Designing a minibinder against archease

The target is archease from a Nitrososphaerales archaeon.

Target sequence: MSQVRYRMLEHMTDAYIEAYGRDLNEAYSNAAYALTDTVVDIEKVYTEFSKVIEVQGYDLLNLLYNWLEAVLLEMQVEQNVYRAFSTTVSKDDEQWVLRAECFGEKFLAEKHHPKVEVKAVTYHLMEVFQEGNRFVLRFLLDL

Starting binder sequence: VSEEDLSPEERERKRAIYFRQAVKIAKRLYKKGYSEENILIFIYYFLKIARGGGSLFLFFSFFLPKLQ

Co-folded model of the target and the binder:
């Protein structure tokens, strides 16, 4: 079976997502991909420009929260939607750092076809763990 | 999902989430140079639409440029 980026899990009211990667870079890239694909048809997003986003976290959960929040705010405040994420996750002495080059364009409703309205990223049900030879990220998006 | 479809406990939890998100948005708008009056107007509608189940993404797309 070919590699899958993410899948939706059952939840009554919110989007509950599980994203995968063979390393943290890929997993965090796929988490942002999943968030974006929840909001718009990500396959319709072109790579017209790039933007560097950097976030920090005191652990991997905090890093994931701050990363997904940054991507959501790009859509909410900047009206930027991203097709691809080139991420580097590293740990210095005391904290985790994620740096991403994000490739995308300005949002256009008639092109990107808004799907599900995501209001916020939450810590609720958030998990980061290793399963065999892959990392698994679970997170819940408030709809 | 509108606020009316939620249990009282779920409604309170979501209202806290919306308020925290509104604060994050307000900080970002302030940094971009929006006036305090326009930020307050935006946050009022953000919370109203979020609780009522309207489209926040379209609201951001149409109203944000007009407020600057």
């Amino acid at each position: 079976m070919s590699q899958v980026r993410y899948r939706m899990l059952e939840h009554m009211t919110d989007a509950y997502i599980e994203a995968y990667g063979r390393d943290l870079n890929e997993a965090y890239s796929n988490a942002a991909y999943a968030l974006t694909d929840t909001v718009v048809d990500i396959e319709k997003v072109y790579t017209e420009f790039s933007k560097v986003i950097e976030v920090q976290g005191y652990d991997l959960l905090n890093l994931l929260y701050n990363w997904l929040e940054a991507v959501l705010l790009e859509m909410q405040v900047e009206q930027n939607v991203y097709r691809a994420f080139s991420t580097t996750v590293s740990k210095d002495d005391e904290q985790w750092v994620l740096r991403a080059e994000c490739f995308g364009e300005k949002f256009l409703a008639e092109k990107h076809h808004p799907k599900v309205e995501v209001k916020a990223v939450t810590y609720h049900l958030m998990e980061v763990f290793q399963e065999g030879n892959r990392f698994v990220l679970r997170f819940l998006l408030d709809l | 999902v509108s606020e009316e479809d939620l249990s009282p406990e779920e409604r309170e939890r979501k209202r806290a989430i919306y308020f925290r998100q509104a604060v994050k948005i307000a900080k970002r708008l302030y940094k971009k140079g929006y006036s305090e009056e326009n930020i307050l107007i935006f946050i009022y509608y953000f919370l109203k639409i979020a609780r009522g189940g309207g489209s926040l993404f379209l609201f951001f797309s149409f109203f944000l440029p007009k407020l600057q």

All structures and binding outcomes here are computed predictions, and none was measured in an experiment.

The first variant, Y18W in the binder's first helix, was predicted to bind more tightly than the starting design. The tyrosine had packed against the target's K119. Tryptophan kept that packing and added a hydrogen bond to target D142, so the gain probably came from an indole that can both lie along a lysine and donate its NH to a carboxylate. This variant became the parent.

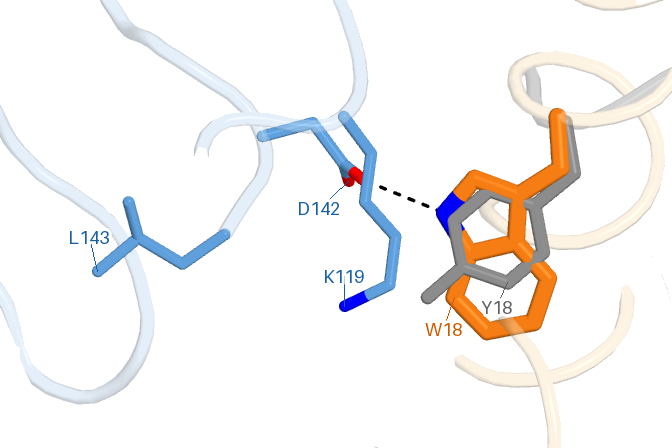
Y18W near target K119 and D142, with the old side chain in gray, the new one in orange and target residues in blue. The close-ups each come from a single predicted structure, whose polar contacts are dashed; the text follows the consensus of the predictions, so the two can differ.

For K14Q, the predicted effect was strongly negative. The binder's K14, also in helix 1, had formed salt bridges with the target's D14 and D142, whereas glutamine managed only a hydrogen bond to D142. A neutral amide appears to be a poor substitute for a positive charge beside these aspartates, and the edit was dropped.

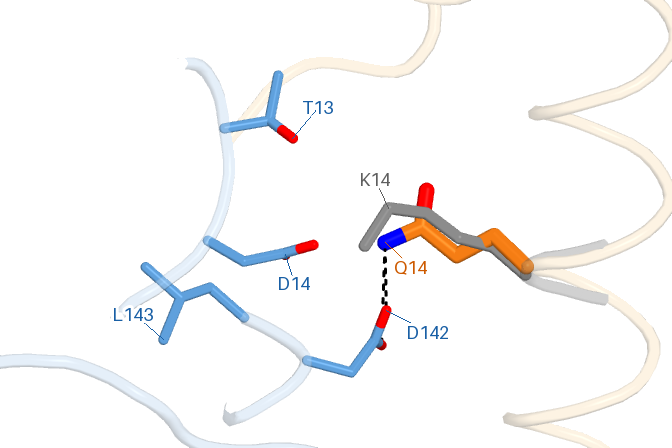
K14Q with target T13, D14 and D142.

R13K, K14E and F60Q together were predicted to bind much more weakly. E14 put a negative charge beside the same target aspartates, and W18 lost its hydrogen bond to D142. Binder position 13 stayed peripheral, while Q60 in helix 3 gained hydrogen bonds to the backbone of target M75 and Q76. Given K14Q, the charge reversal was the likeliest culprit, though it was not tested alone. The parent stayed.

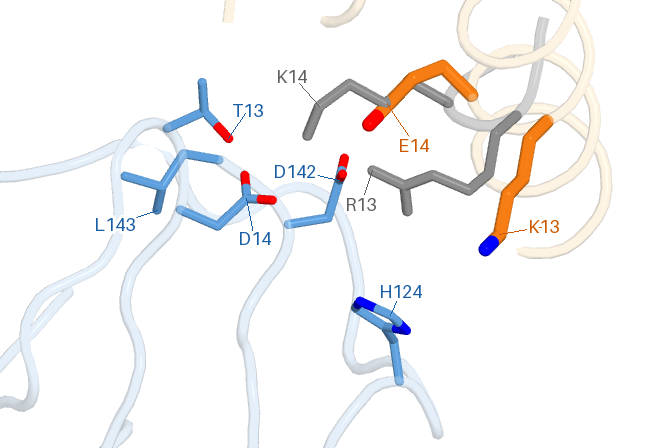
K14E and R13K with target D14, H124 and D142.

The combination of L6D, R28K and L64Y was also predicted to be very harmful and was discarded. Lysine at binder position 28 still packed on target L73 and V77 but lacked arginine's salt bridges to E74 and E78. D6 gave up a faint loop contact with target T13, and Y64 added Q79 to the leucine's contact with V77. The lost salt bridges were conspicuous, but this variant could not show whether they mattered.

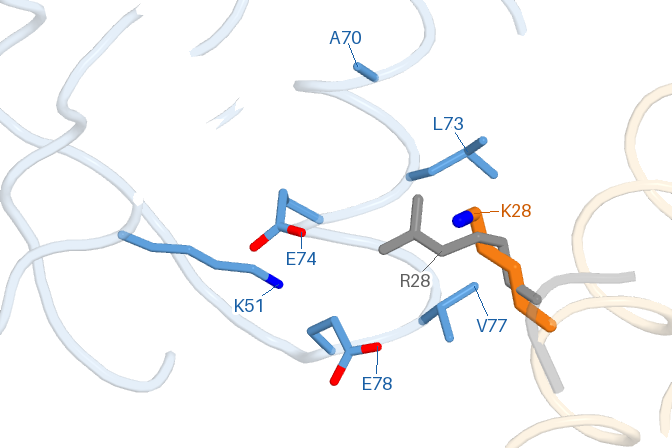
R28K with target L73, E74, V77 and E78.

With K14R, Q21R and L56F, the binder was predicted to bind more weakly than the parent, which was retained. R21 in helix 1 kept glutamine's contacts with target Q76 and A120 and added a salt bridge to E69, while F56 reached Q76. However, R14 formed a salt bridge with target D14 and no longer with D142, and W18 lost its hold on K119 and D142. That disruption may have outweighed the gains.

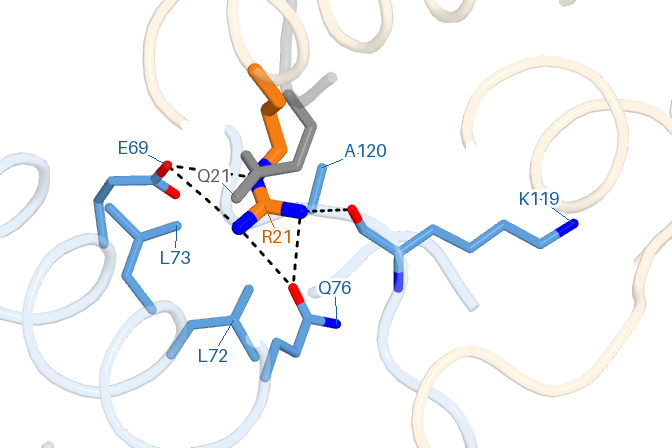
Q21R with target E69, Q76, K119 and A120.

I17V, R28K and S61E were predicted to be harmless as a set, but brought no gain and were not kept. V17 still packed on target T122 and D142, and E61 on F107. K28 again lacked the salt bridges to target E74 and E78, which suggests that they are dispensable, although a new one between binder R13 and target D14 may have compensated. R28K alone therefore seems unlikely to explain the earlier large loss.

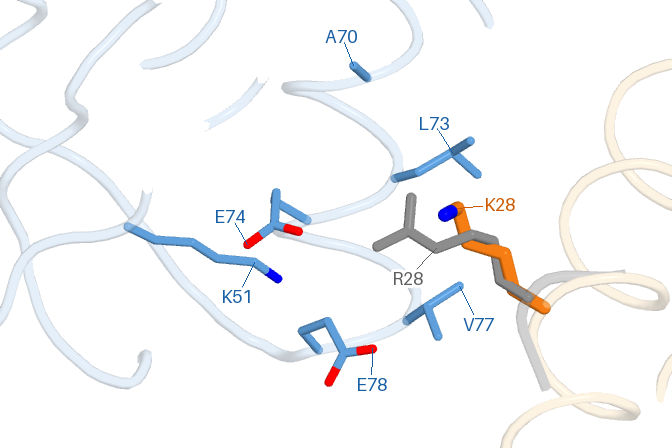
R28K with target L73, E74, V77 and E78.

Reverting W18Y while adding R28F and K32Y had a strongly negative predicted effect. The binder could not be placed with confidence, so no new contacts could be read. The edits removed the indole that bonded to target D142 and both positive charges facing E78, any of which might have contributed. The parent was unchanged.

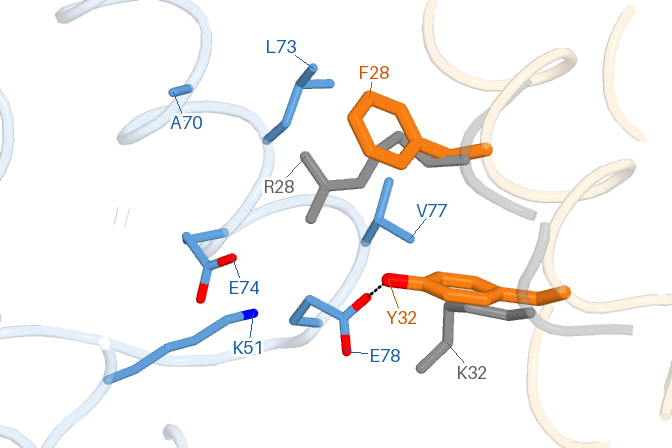
R28F and K32Y with target E74, V77 and E78.

A variant carrying L6K, F46I and L56E was predicted to bind far more weakly and was set aside. Binder positions 6 and 46 had only grazed the target, but L56 in helix 3 had packed on E117 and K119 and made a backbone hydrogen bond to E117. None of the new residues held a steady contact, and binder F57 lost its own backbone bond to E117. A glutamate beside that acidic residue may have helped dislodge the segment.

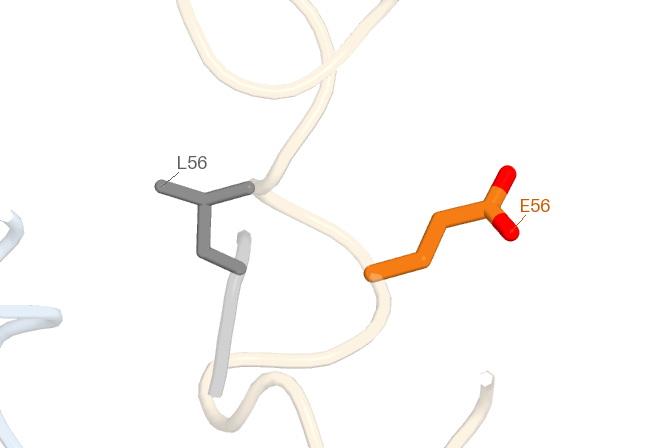
L56E, with the old binder laid onto the new pose and no target residue close enough to be drawn.

Q21A, K32R and A50Q were predicted to do great harm together, and none was carried forward. The modelled complex was too uncertain to interpret. In the parent, Q21 had hydrogen-bonded to target Q76, which an alanine side chain cannot do, and A50 in helix 2 had sat against K119, where glutamine might be too bulky. K32R preserved the charge facing target E78.

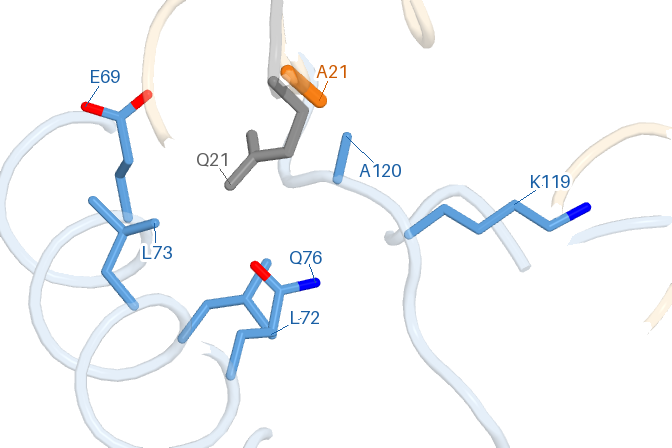
Q21A with target Q76, K119 and A120.

The predicted effect of I25Y, A50E and L58I was likewise strongly negative, leaving the parent in place. Again no reliable binding position emerged. The original residues had packed on the target's V77, K119, and F107 with P114, respectively. Larger side chains at 25 and 50 could have crowded the interface, but that remains conjecture.

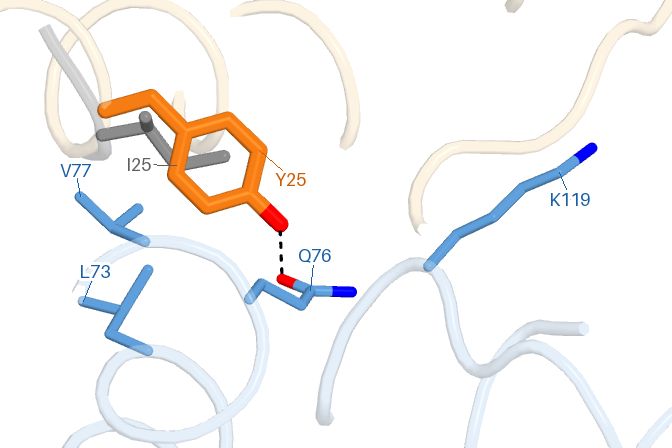
I25Y with target L73, Q76 and V77.

Q21R with V23A and S35K was predicted to bind much more weakly and was not adopted. R21 gained a salt bridge to target E69 and a hydrogen bond to the K119 backbone, while binder K24 lost its hydrogen bond to Y65. Positions 23 and 35 had no stable target contact before or after. The contacts do not explain so large a loss.

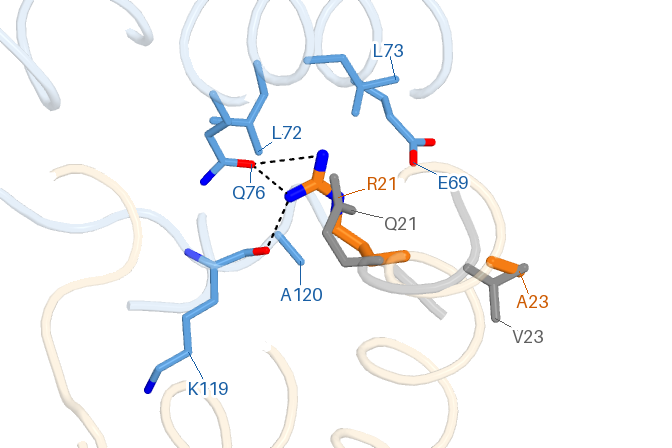
Q21R and V23A with target E69, L72, Q76 and K119.

When Q21R was combined with E12K and F57T, the variant was predicted to bind more tightly. R21 again reached target E69, Q76 and the K119 backbone, and K12 stayed off the interface. In helix 3, threonine gave up phenylalanine's packing on target V39, V40 and M75, but kept F107, touched P114 and added a side-chain hydrogen bond to E117. A small hydroxyl-bearing residue may suit this partly polar spot, although no edit was isolated. All three went into the new parent.

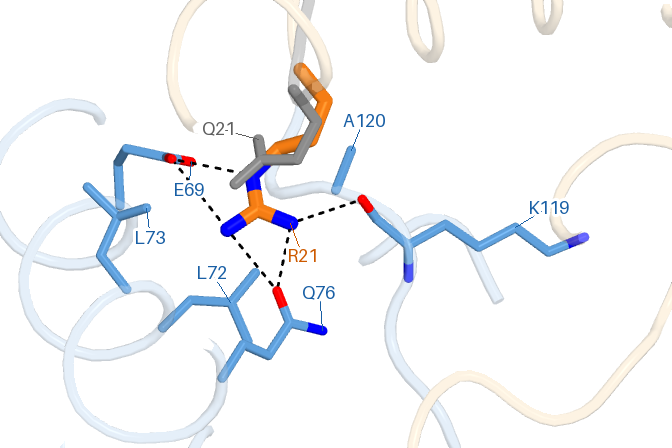
Q21R with target E69, L72, Q76, K119 and A120.

R13F with F60M was predicted to be very harmful, and both were dropped. Binder position 13 traded a glancing contact with target H124 for one with Y123, while M60 kept phenylalanine's packing on Q76 and added V77. These modest shifts offer no clear explanation, though losing a positive charge near the target's D14 might have mattered.

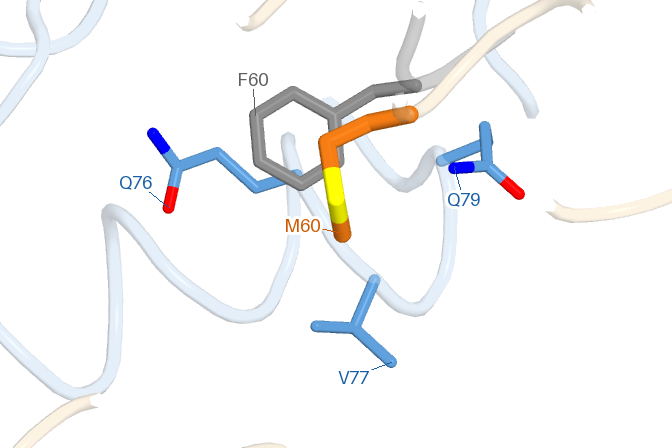
F60M with target Q76, V77 and Q79.

R13I and S61Y also gave much weaker predicted binding, so the parent stood. I13 made no lasting target contact. Y61 exchanged serine's hydrogen bond to target Q79 for packing on F107, L108 and A109. This variant and the previous one both replaced R13 with a hydrophobic residue, hinting that the arginine contributes more than its sparse contacts suggest.

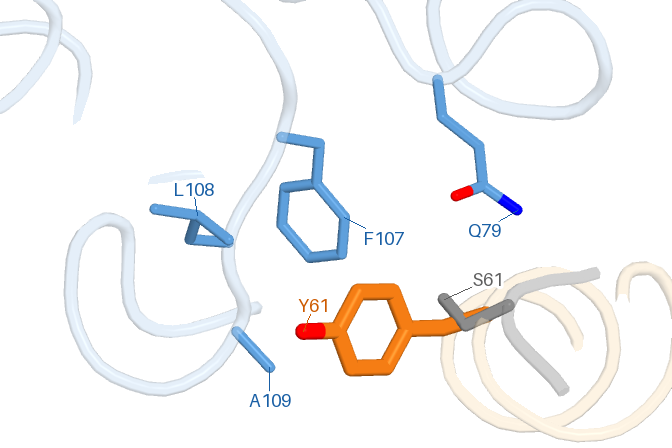
S61Y with target Q79, F107, L108 and A109.

For R21H with F62E, the predicted effect was positive. Histidine kept the hydrogen bonds to target Q76 and the K119 backbone and packed on L73 and A120. It gave up the salt bridge to E69, which binder K24 recovered. The compact ring may fit this site while leaving E69 to the lysine. Position 62 had no steady target contact in either form, but an indirect contribution could not be excluded. This variant became the parent.

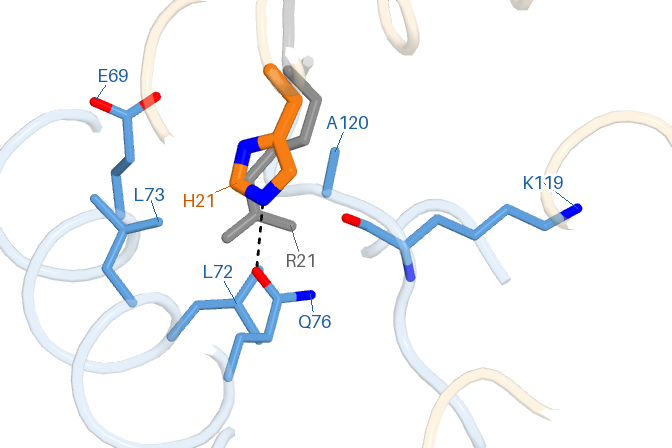
R21H with target E69, L73, Q76, K119 and A120.

S2A, K27E and A50V left predicted binding about the same and were not retained. Binder positions 2 and 27 lay off the interface. V50 kept alanine's packing and backbone hydrogen bond with target K119, so a modest increase in size seemed tolerable, although H21 lost its bond to the K119 backbone and K24 its salt bridge to E69.

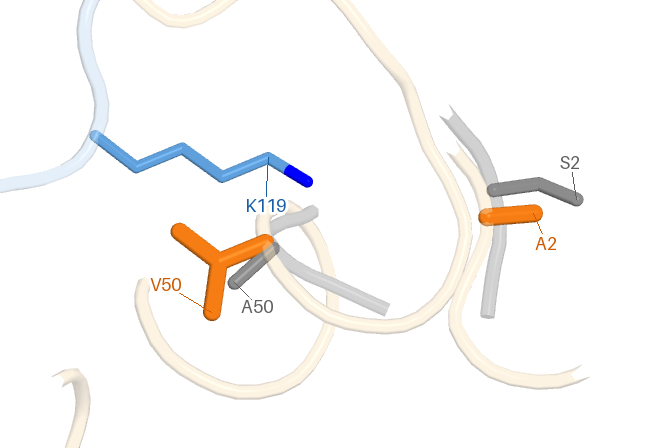
A50V and S2A with target K119.

F46Y, L56F and T57F together were predicted to bind more weakly and were rejected. Y46 gained a hydrogen bond to the target's K119 backbone, and F56 made the same contacts as leucine. F57 recovered packing on target V39, V40 and M75 but lost P114 and the side-chain bond to E117. This fits a preference for threonine, though L56F appeared in an earlier weaker variant too.

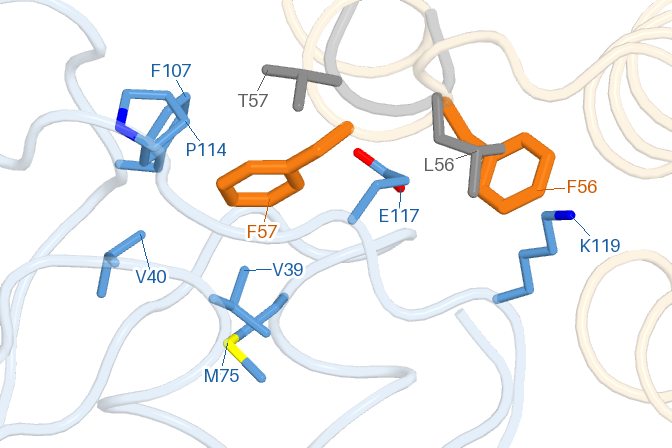
T57F and L56F with target V39, V40, M75, F107 and E117.

The best design was thus the parent established by R21H and F62E. It differed from the start by E12K, Y18W, Q21H, F57T and F62E, and was predicted to bind much more tightly, with a confidently modelled interface.

Final binder sequence: VSEEDLSPEERKRKRAIWFRHAVKIAKRLYKKGYSEENILIFIYYFLKIARGGGSLTLFFSEFLPKLQ

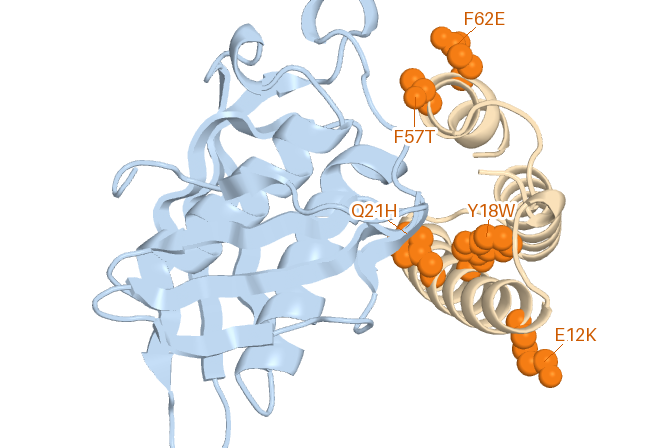
The final complex, with the target in pale blue, the binder in pale orange and side chains that differ from the start as orange spheres.

The predictions favored a binder whose first helix offered lysine at 14 to the target's D14 and D142, and tryptophan at 18 to K119 and D142. These were the only preferences shown by single edits. Position 21 did best as histidine, bonding to target Q76 and the K119 backbone. Further along, I25 and R28 covered target L73 and V77, with positive charges at 24, 28 and 32 facing E69, E74 and E78, though lysine could serve at 28. A small residue at 50 suited target K119, and L56 and T57 secured E117 through backbone bonds, helped by the threonine hydroxyl.

The predictions argued most clearly against removing the positive charge at binder position 14. With less certainty, since these edits came in groups, they disfavored hydrophobic residues at 13, alanine at 21, aromatics at 25, 28 and 32, long side chains at 50, glutamate or phenylalanine at 56, and replacing F60. Extra contacts alone were no guarantee of tighter predicted binding.